Antibody Fv variants against the flagellar protein FlbD

The target is the flagellar protein FlbD from Bacillales.

Target sequence: MITLTNFKGDTFTLNAMYIEKVESLPDTTITLVNGKKYFVKETEKEVSKLSQRFYEKIGMLPWHQQVGEESGK

Starting Fv, with heavy (H:) and light (L:) chains each numbered sequentially: VH: QITLKESGPTLVKPTQTLTLTCTVSGFSLTDYRVHWIRQPPGKALEWLGVINAIGFGDYNAAFMSRLTITKDNSKNQVVLTMNNMDPVDTATYYCAREDHSSGTSDYWGQGTLVTVSS VL: DIQMTQSPSSLSASVGDRVTITCKASQDIDDALAWYQQKPGKAPKLLIYDASNRATGVPDRFSGSGYGTDFTFTISSLQPEDIATYFCQQVFSYRRTFGQGTKLEIK

Modelled complex:
Amino acid sequence: MITLTNFKGDTFTLNAMYIEKVESLPDTTITLVNGKKYFVKETEKEVSKLSQRFYEKIGMLPWHQQVGEESGK
Amino acid sequence: QITLKESGPTLVKPTQTLTLTCTVSGFSLTDYRVHWIRQPPGKALEWLGVINAIGFGDYNAAFMSRLTITKDNSKNQVVLTMNNMDPVDTATYYCAREDHSSGTSDYWGQGTLVTVSS
Amino acid sequence: DIQMTQSPSSLSASVGDRVTITCKASQDIDDALAWYQQKPGKAPKLLIYDASNRATGVPDRFSGSGYGTDFTFTISSLQPEDIATYFCQQVFSYRRTFGQGTKLEIK
């Protein structure tokens, strides 16, 4: 789950696996695969960074350096 | 041609409320964010806040208690309201348009100097 | 709150010199960095966006580089008209932050 902020200042969490696209026009708009839309304060680059970190934590992106180091211990 | 122009009082007494108007041309306020930035004489640029395309504002935390940004899309106007002015608020005030793709301020007004003194 | 630390605060150089200004972010901001030029008595003018892209009409002697936290702005051959104060700005977060500025003088 990633934490995002609406324009009222309230935080909410979103499953980044279900993000279909992120647009910056006119404001950051997140469209889920089910067609649901969210308007957030986070920039497109922020949402992308948060999503990347989420995928890394759940093992959806490779962790080349740590695998070699951890196996030696 | 894209233009922004700040207008309002150039002299304000301490404790008074400042109201500045940014009049825009060449683009729609329903499509672009507009920022307010100030610069005390000889000092750094200070970001004050933004109003988004759908009309919600957000502000620098240091000013949040006394700063409001509003707009009137039909009049092409963005309005800065700052309560309880103090001599340290003496600065040149700018409005600027945000570019969609880069998120940077691509067009600036010429700025207006506001002096706060008794 | 993302802080931008810009150095040096002031700089004096000769025409034809290579000038380098640095900007450091308190957190990873990808390439979401802009550089502005402000000549005395004028509004800032955008020179560089996305850390390395020149804005329209900006001479190619101006360049930028960096990713993450460390960013560099370079003037390859200083010209007399480049007397200005230069500012970096992060645009990664909704609430923008400027560096404190670098005043450039020509000897």

All structures and binding changes here come from computational prediction, and none is measured at the bench.

The first step is H:I54->A in CDR-H2, and it gives a predicted gain. The isoleucine only grazes the target's D27, and the alanine has no consistent target contact, so no new interaction explains the result. Possibly a bulky, branched hydrophobe is awkward beside a carboxylate and trimming it lets the loop settle. This variant becomes the reference, the best design so far, on which the next edit is made.

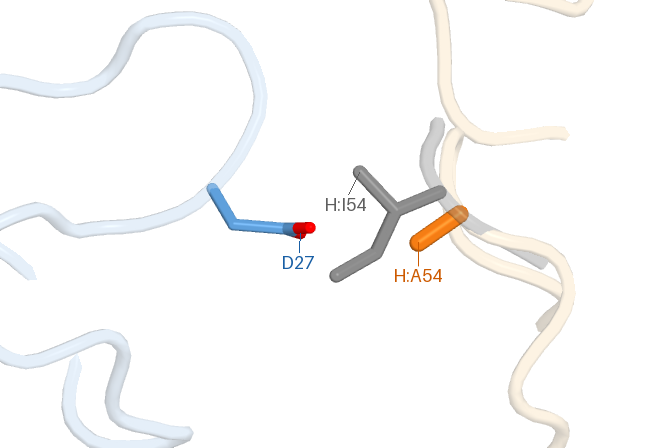
H:I54->A near target D27, with the old side chain in gray, the new one in orange and the target in blue. Here and below, any dashes link polar atoms that lie close in one sampled model; the text goes by what most predictions agree on, which may be fewer bonds.

H:F56->Y, in the same loop, leaves predicted affinity about level. Phenylalanine rests against the target's F7. Tyrosine keeps that contact and also reaches target K8, while H:N52 loses its own contact with F7. The two changes may offset each other, and either aromatic ring seems to serve here. The reference keeps H:F56.

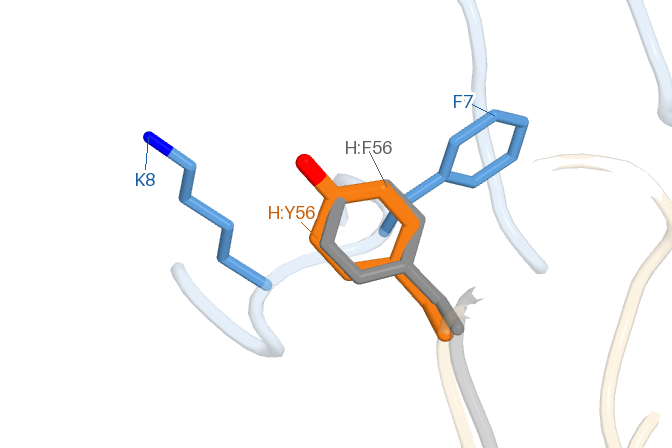
H:F56->Y with target residues F7 and K8.

With H:N52->L, also in CDR-H2, the modelled interface improves greatly. Asparagine touches the target's F7 and D27 and hydrogen bonds to D27, whereas leucine contacts only F7. Around it, the backbones of H:A53 and H:A54 now hydrogen bond to D27, and H:A54 meets F7, although L:Y94 loses touch with that ring.

My reading is that the loop divides the work better, with a nonpolar side chain covering the phenylalanine and the main chain satisfying the aspartate. Giving up a side-chain hydrogen bond can pay when other groups take over. The edit joins H:A54 in the reference.

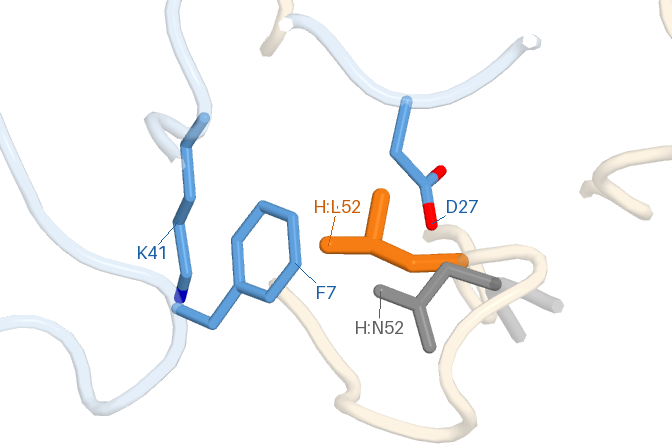
H:N52->L with target residues F7, D27 and K41.

Next is L:D30->E in CDR-L1, to which the calculation is essentially indifferent. Both acids form a salt bridge with the target's K49. Lysine is long and flexible, so it can probably meet a carboxylate at either distance, and the extra methylene adds little. The reference stays as it is.

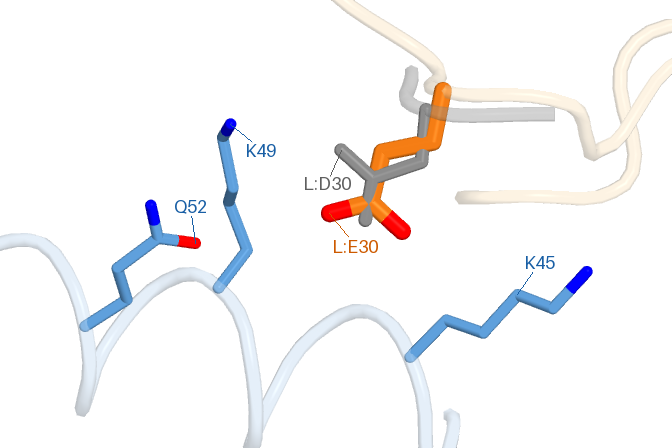
L:D30->E alongside target K45, K49 and Q52.

In CDR-H3, H:H100->F brings neither a predicted gain nor a loss. Each ring lies against P26 in a target loop. Proline pairs readily with flat aromatic faces, which suggests that histidine's polar nitrogens matter little to this contact. H:H100 is retained.

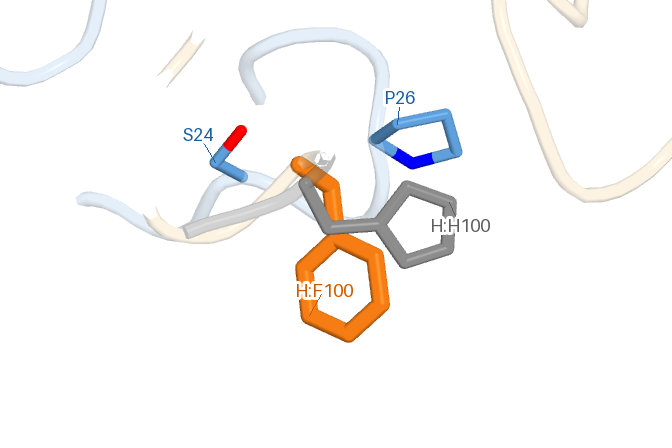
H:H100->F with target S24 and P26.

The step L:S93->L in CDR-L3 comes out about even in the prediction. Serine just brushes the target's T43 and E46, while leucine packs against E46, and L:D30 adds packing against target K49. Meanwhile, hydrogen bonds disappear between H:R33 and the backbone of target P26, and between the L:Y94 backbone and E46. This looks like a trade of polar contacts for packing, and the edit is not kept.

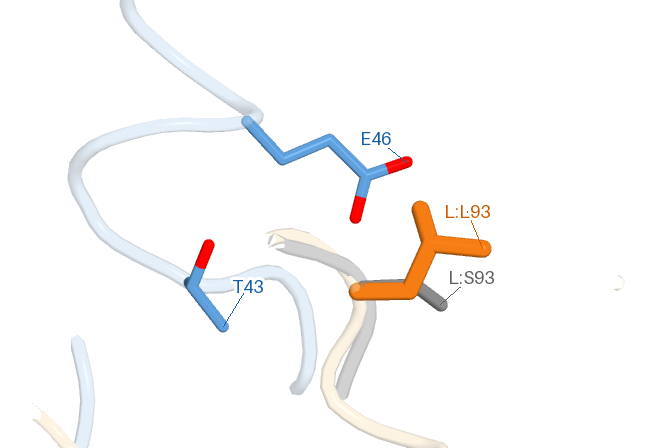
L:S93->L beside target T43 and E46.

One position along, L:Y94->P leaves the modelled interface about as good as before. Proline still sits against the target's K41 and E42, but the backbone hydrogen bond to target E46 is gone, as one might expect of a residue with no amide hydrogen. Apparently neither that bond nor the large ring is essential. Tyrosine stays in the reference.

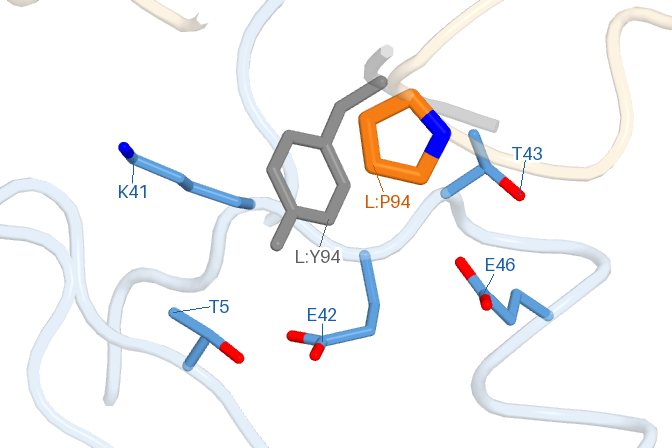
L:Y94->P with target T5, K41, E42, T43 and E46.

L:F92->R, again in CDR-L3, produces a large predicted loss. Phenylalanine lies across K45, E46 and K49 of the target's helix, and its backbone hydrogen bonds to target T43. The arginine variant cannot be placed reliably, so its contacts are unknown. A plausible explanation is that the edit removes a ring covering the aliphatic stems of those side chains and brings a positive charge toward the lysines. The edit is dropped.

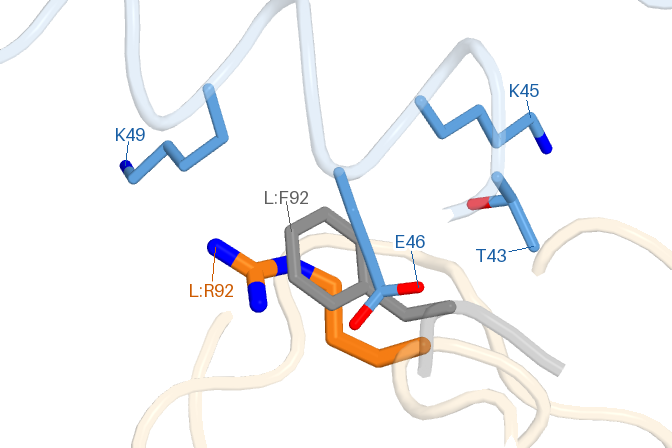
The site of L:F92->R with target T43, K45, E46 and K49.

Back in CDR-L1, L:D30->I is favored by the calculation. The aspartate's salt bridge to target K49 gives way to isoleucine packing against target K45. Exposed salt bridges often contribute little because water competes for both partners, and L:D28 still pairs with K49. Since glutamate changes little here, I infer that nonpolar contact with the K45 stem is worth more than either acid's ion pair. The reference now carries L:I30 along with H:L52 and H:A54.

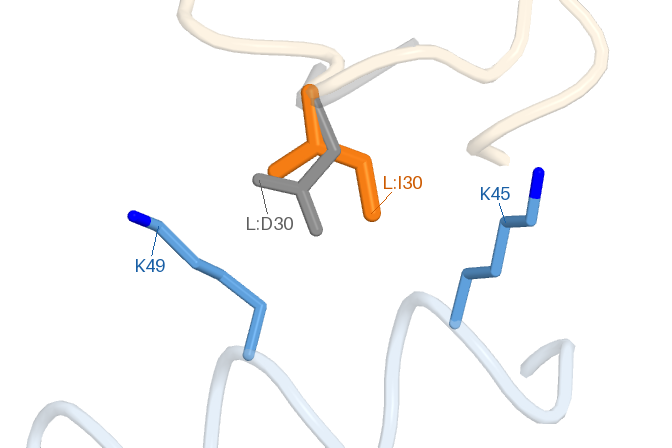
L:D30->I with target K45 and K49.

After H:G57->I in CDR-H2, predicted affinity is much lower. Glycine hardly reaches the target's K41, whereas the isoleucine backbone hydrogen bonds to it. Elsewhere, H:L52 comes up against target D27, H:R33 loses its hydrogen bond to the target's P26 backbone, and H:F56 loses the contact it has in the reference with target K8. Glycine allows backbone shapes that a beta-branched residue resists, so the new bond may come at the price of a distorted loop. H:G57 stays.

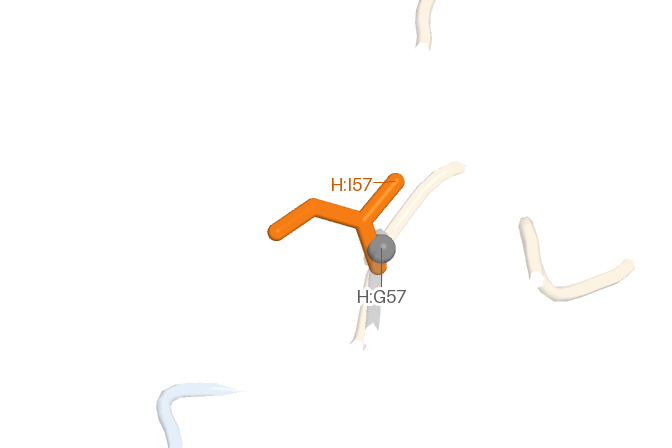
H:G57->I, with no target residue near enough to be drawn.

For H:Y32->V in CDR-H1, the prediction hardly moves. Both residues make only glancing contact with the target's P26. The position seems to lie on the rim of the interface, where a large change in side-chain size has little effect. The reference is unchanged.

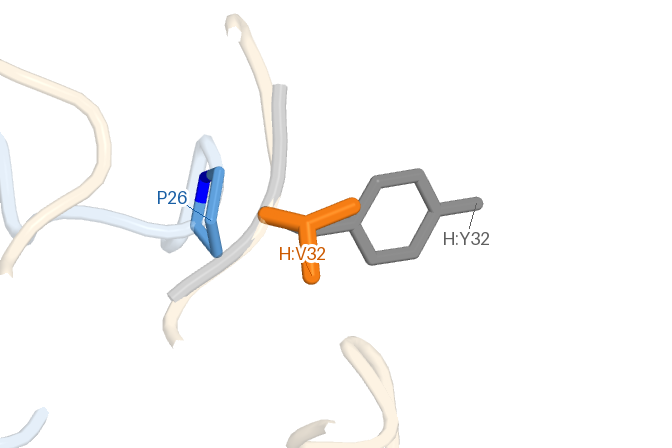
H:Y32->V near target P26.

L:Y94->F in CDR-L3 is roughly neutral in the calculation. Phenylalanine contacts the target's K41 and E42 as tyrosine does. It also makes the backbone hydrogen bond to target E46, which the current reference lacks, while H:F56 parts from target K8. Together with the proline result, this suggests that the hydroxyl is dispensable and that several shapes can supply the packing. The edit is not carried forward.

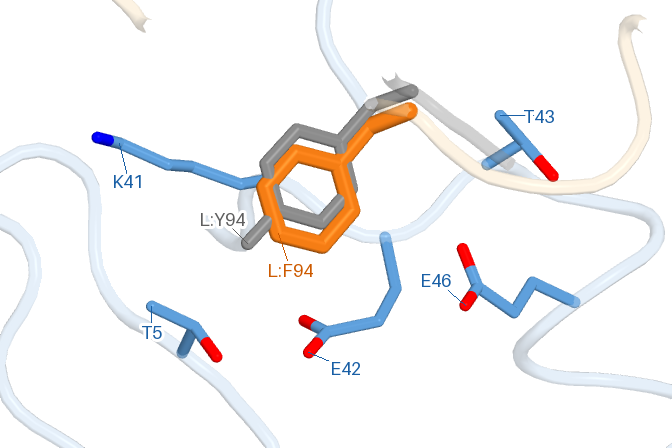
L:Y94->F with target T5, K41, E42, T43 and E46.

With H:L52->D in CDR-H2, the modelled interface deteriorates sharply. Leucine's contact with target F7 is lost, and the aspartate instead sits against the target's D27, putting two negative charges close together. H:F56 also loses target K8, and L:Y94 loses target E42. Charge repulsion combined with the missing hydrophobic contact is the likely cause. Leucine remains.

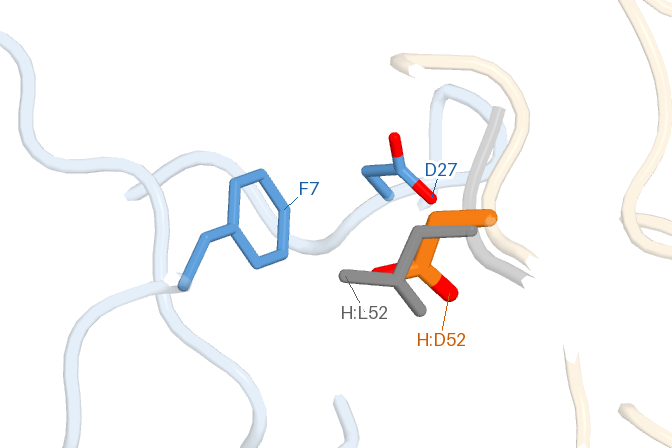
H:L52->D with target F7 and D27.

At the same position, H:L52->Y gives a predicted loss. Tyrosine keeps the contact with target F7, extends to target D27 and K41, and hydrogen bonds to the K41 backbone, while H:F56 loses target K8. The added contacts do not pay, perhaps because the larger ring crowds the loop. Asparagine, aspartate and tyrosine all touch D27 and all rank below leucine, which hints that this side chain does best covering F7 and leaving D27 to its neighbors. The reference keeps H:L52.

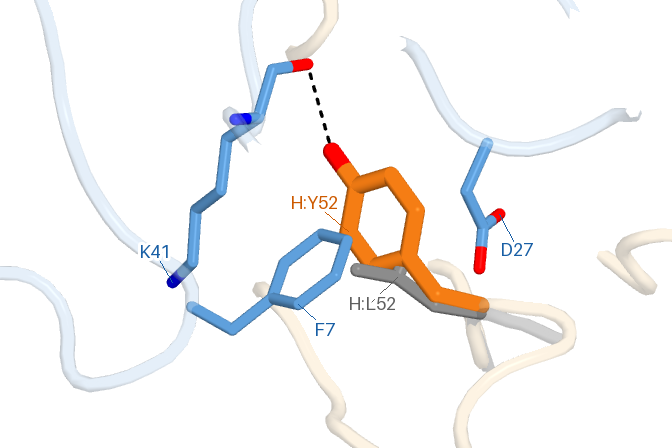
H:L52->Y with target F7, D27 and K41.

L:A32->F in CDR-L1 is strongly disfavored by the calculation. Alanine only skims the target's K45. Phenylalanine reaches target E46 and K49, but K45 loses both its packing with L:I30 and its salt bridge with L:D31, and H:F56 loses target K8. The ring probably needs more room than is available and shifts the helix relative to the light chain. The edit is left out.

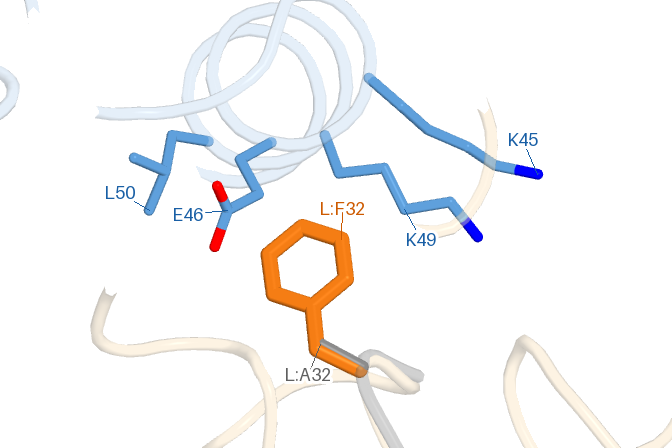
L:A32->F, with the old binder overlaid on the new pose and target K45, E46, K49 and L50 drawn.

The best design of the series combines H:I54->A, H:N52->L and L:D30->I. It shows a large predicted gain over the start, and its interface is modelled with confidence.

Final Fv: VH: QITLKESGPTLVKPTQTLTLTCTVSGFSLTDYRVHWIRQPPGKALEWLGVILAAGFGDYNAAFMSRLTITKDNSKNQVVLTMNNMDPVDTATYYCAREDHSSGTSDYWGQGTLVTVSS VL: DIQMTQSPSSLSASVGDRVTITCKASQDIIDALAWYQQKPGKAPKLLIYDASNRATGVPDRFSGSGYGTDFTFTISSLQPEDIATYFCQQVFSYRRTFGQGTKLEIK

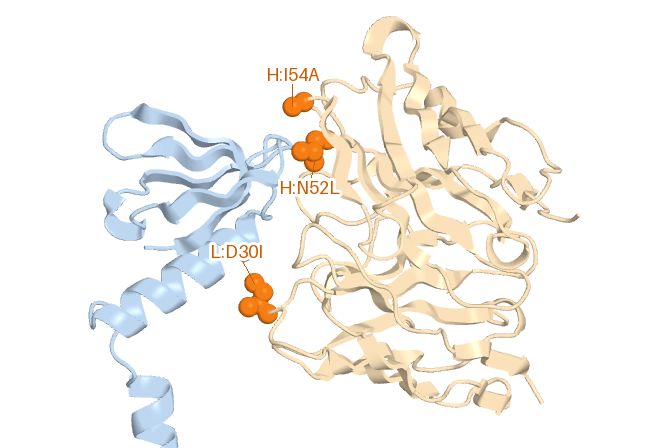
The whole final complex, with the target in pale blue, the binder in pale orange and side chains that differ from the start as orange spheres.

On the heavy chain, the predictions favor nonpolar cover for the target's F7: leucine at H:52, a small alanine at H:54 and an aromatic ring at H:56. Target D27 is served by a salt bridge from H:R33 and by backbone hydrogen bonds from H:A53 and H:A54. H:A53 and a ring at H:100 rest on target P26, and H:D58 pairs with target K41.

On the light chain, they favor phenylalanine at L:92 across the target's helix, and isoleucine over an acid at L:30. Around these, L:D28 pairs with target K49, and L:D31 and L:D50 with target K45. These acids, like H:R33 and H:D58, are never varied, so their importance is inferred from contacts alone. H:32, L:93 and L:94 tolerate the alternatives tried.

The calculations argue against an acid or a large ring at H:52, arginine at L:92, and bulky replacements for H:G57 or L:A32, even where the bigger residue makes new contacts of its own.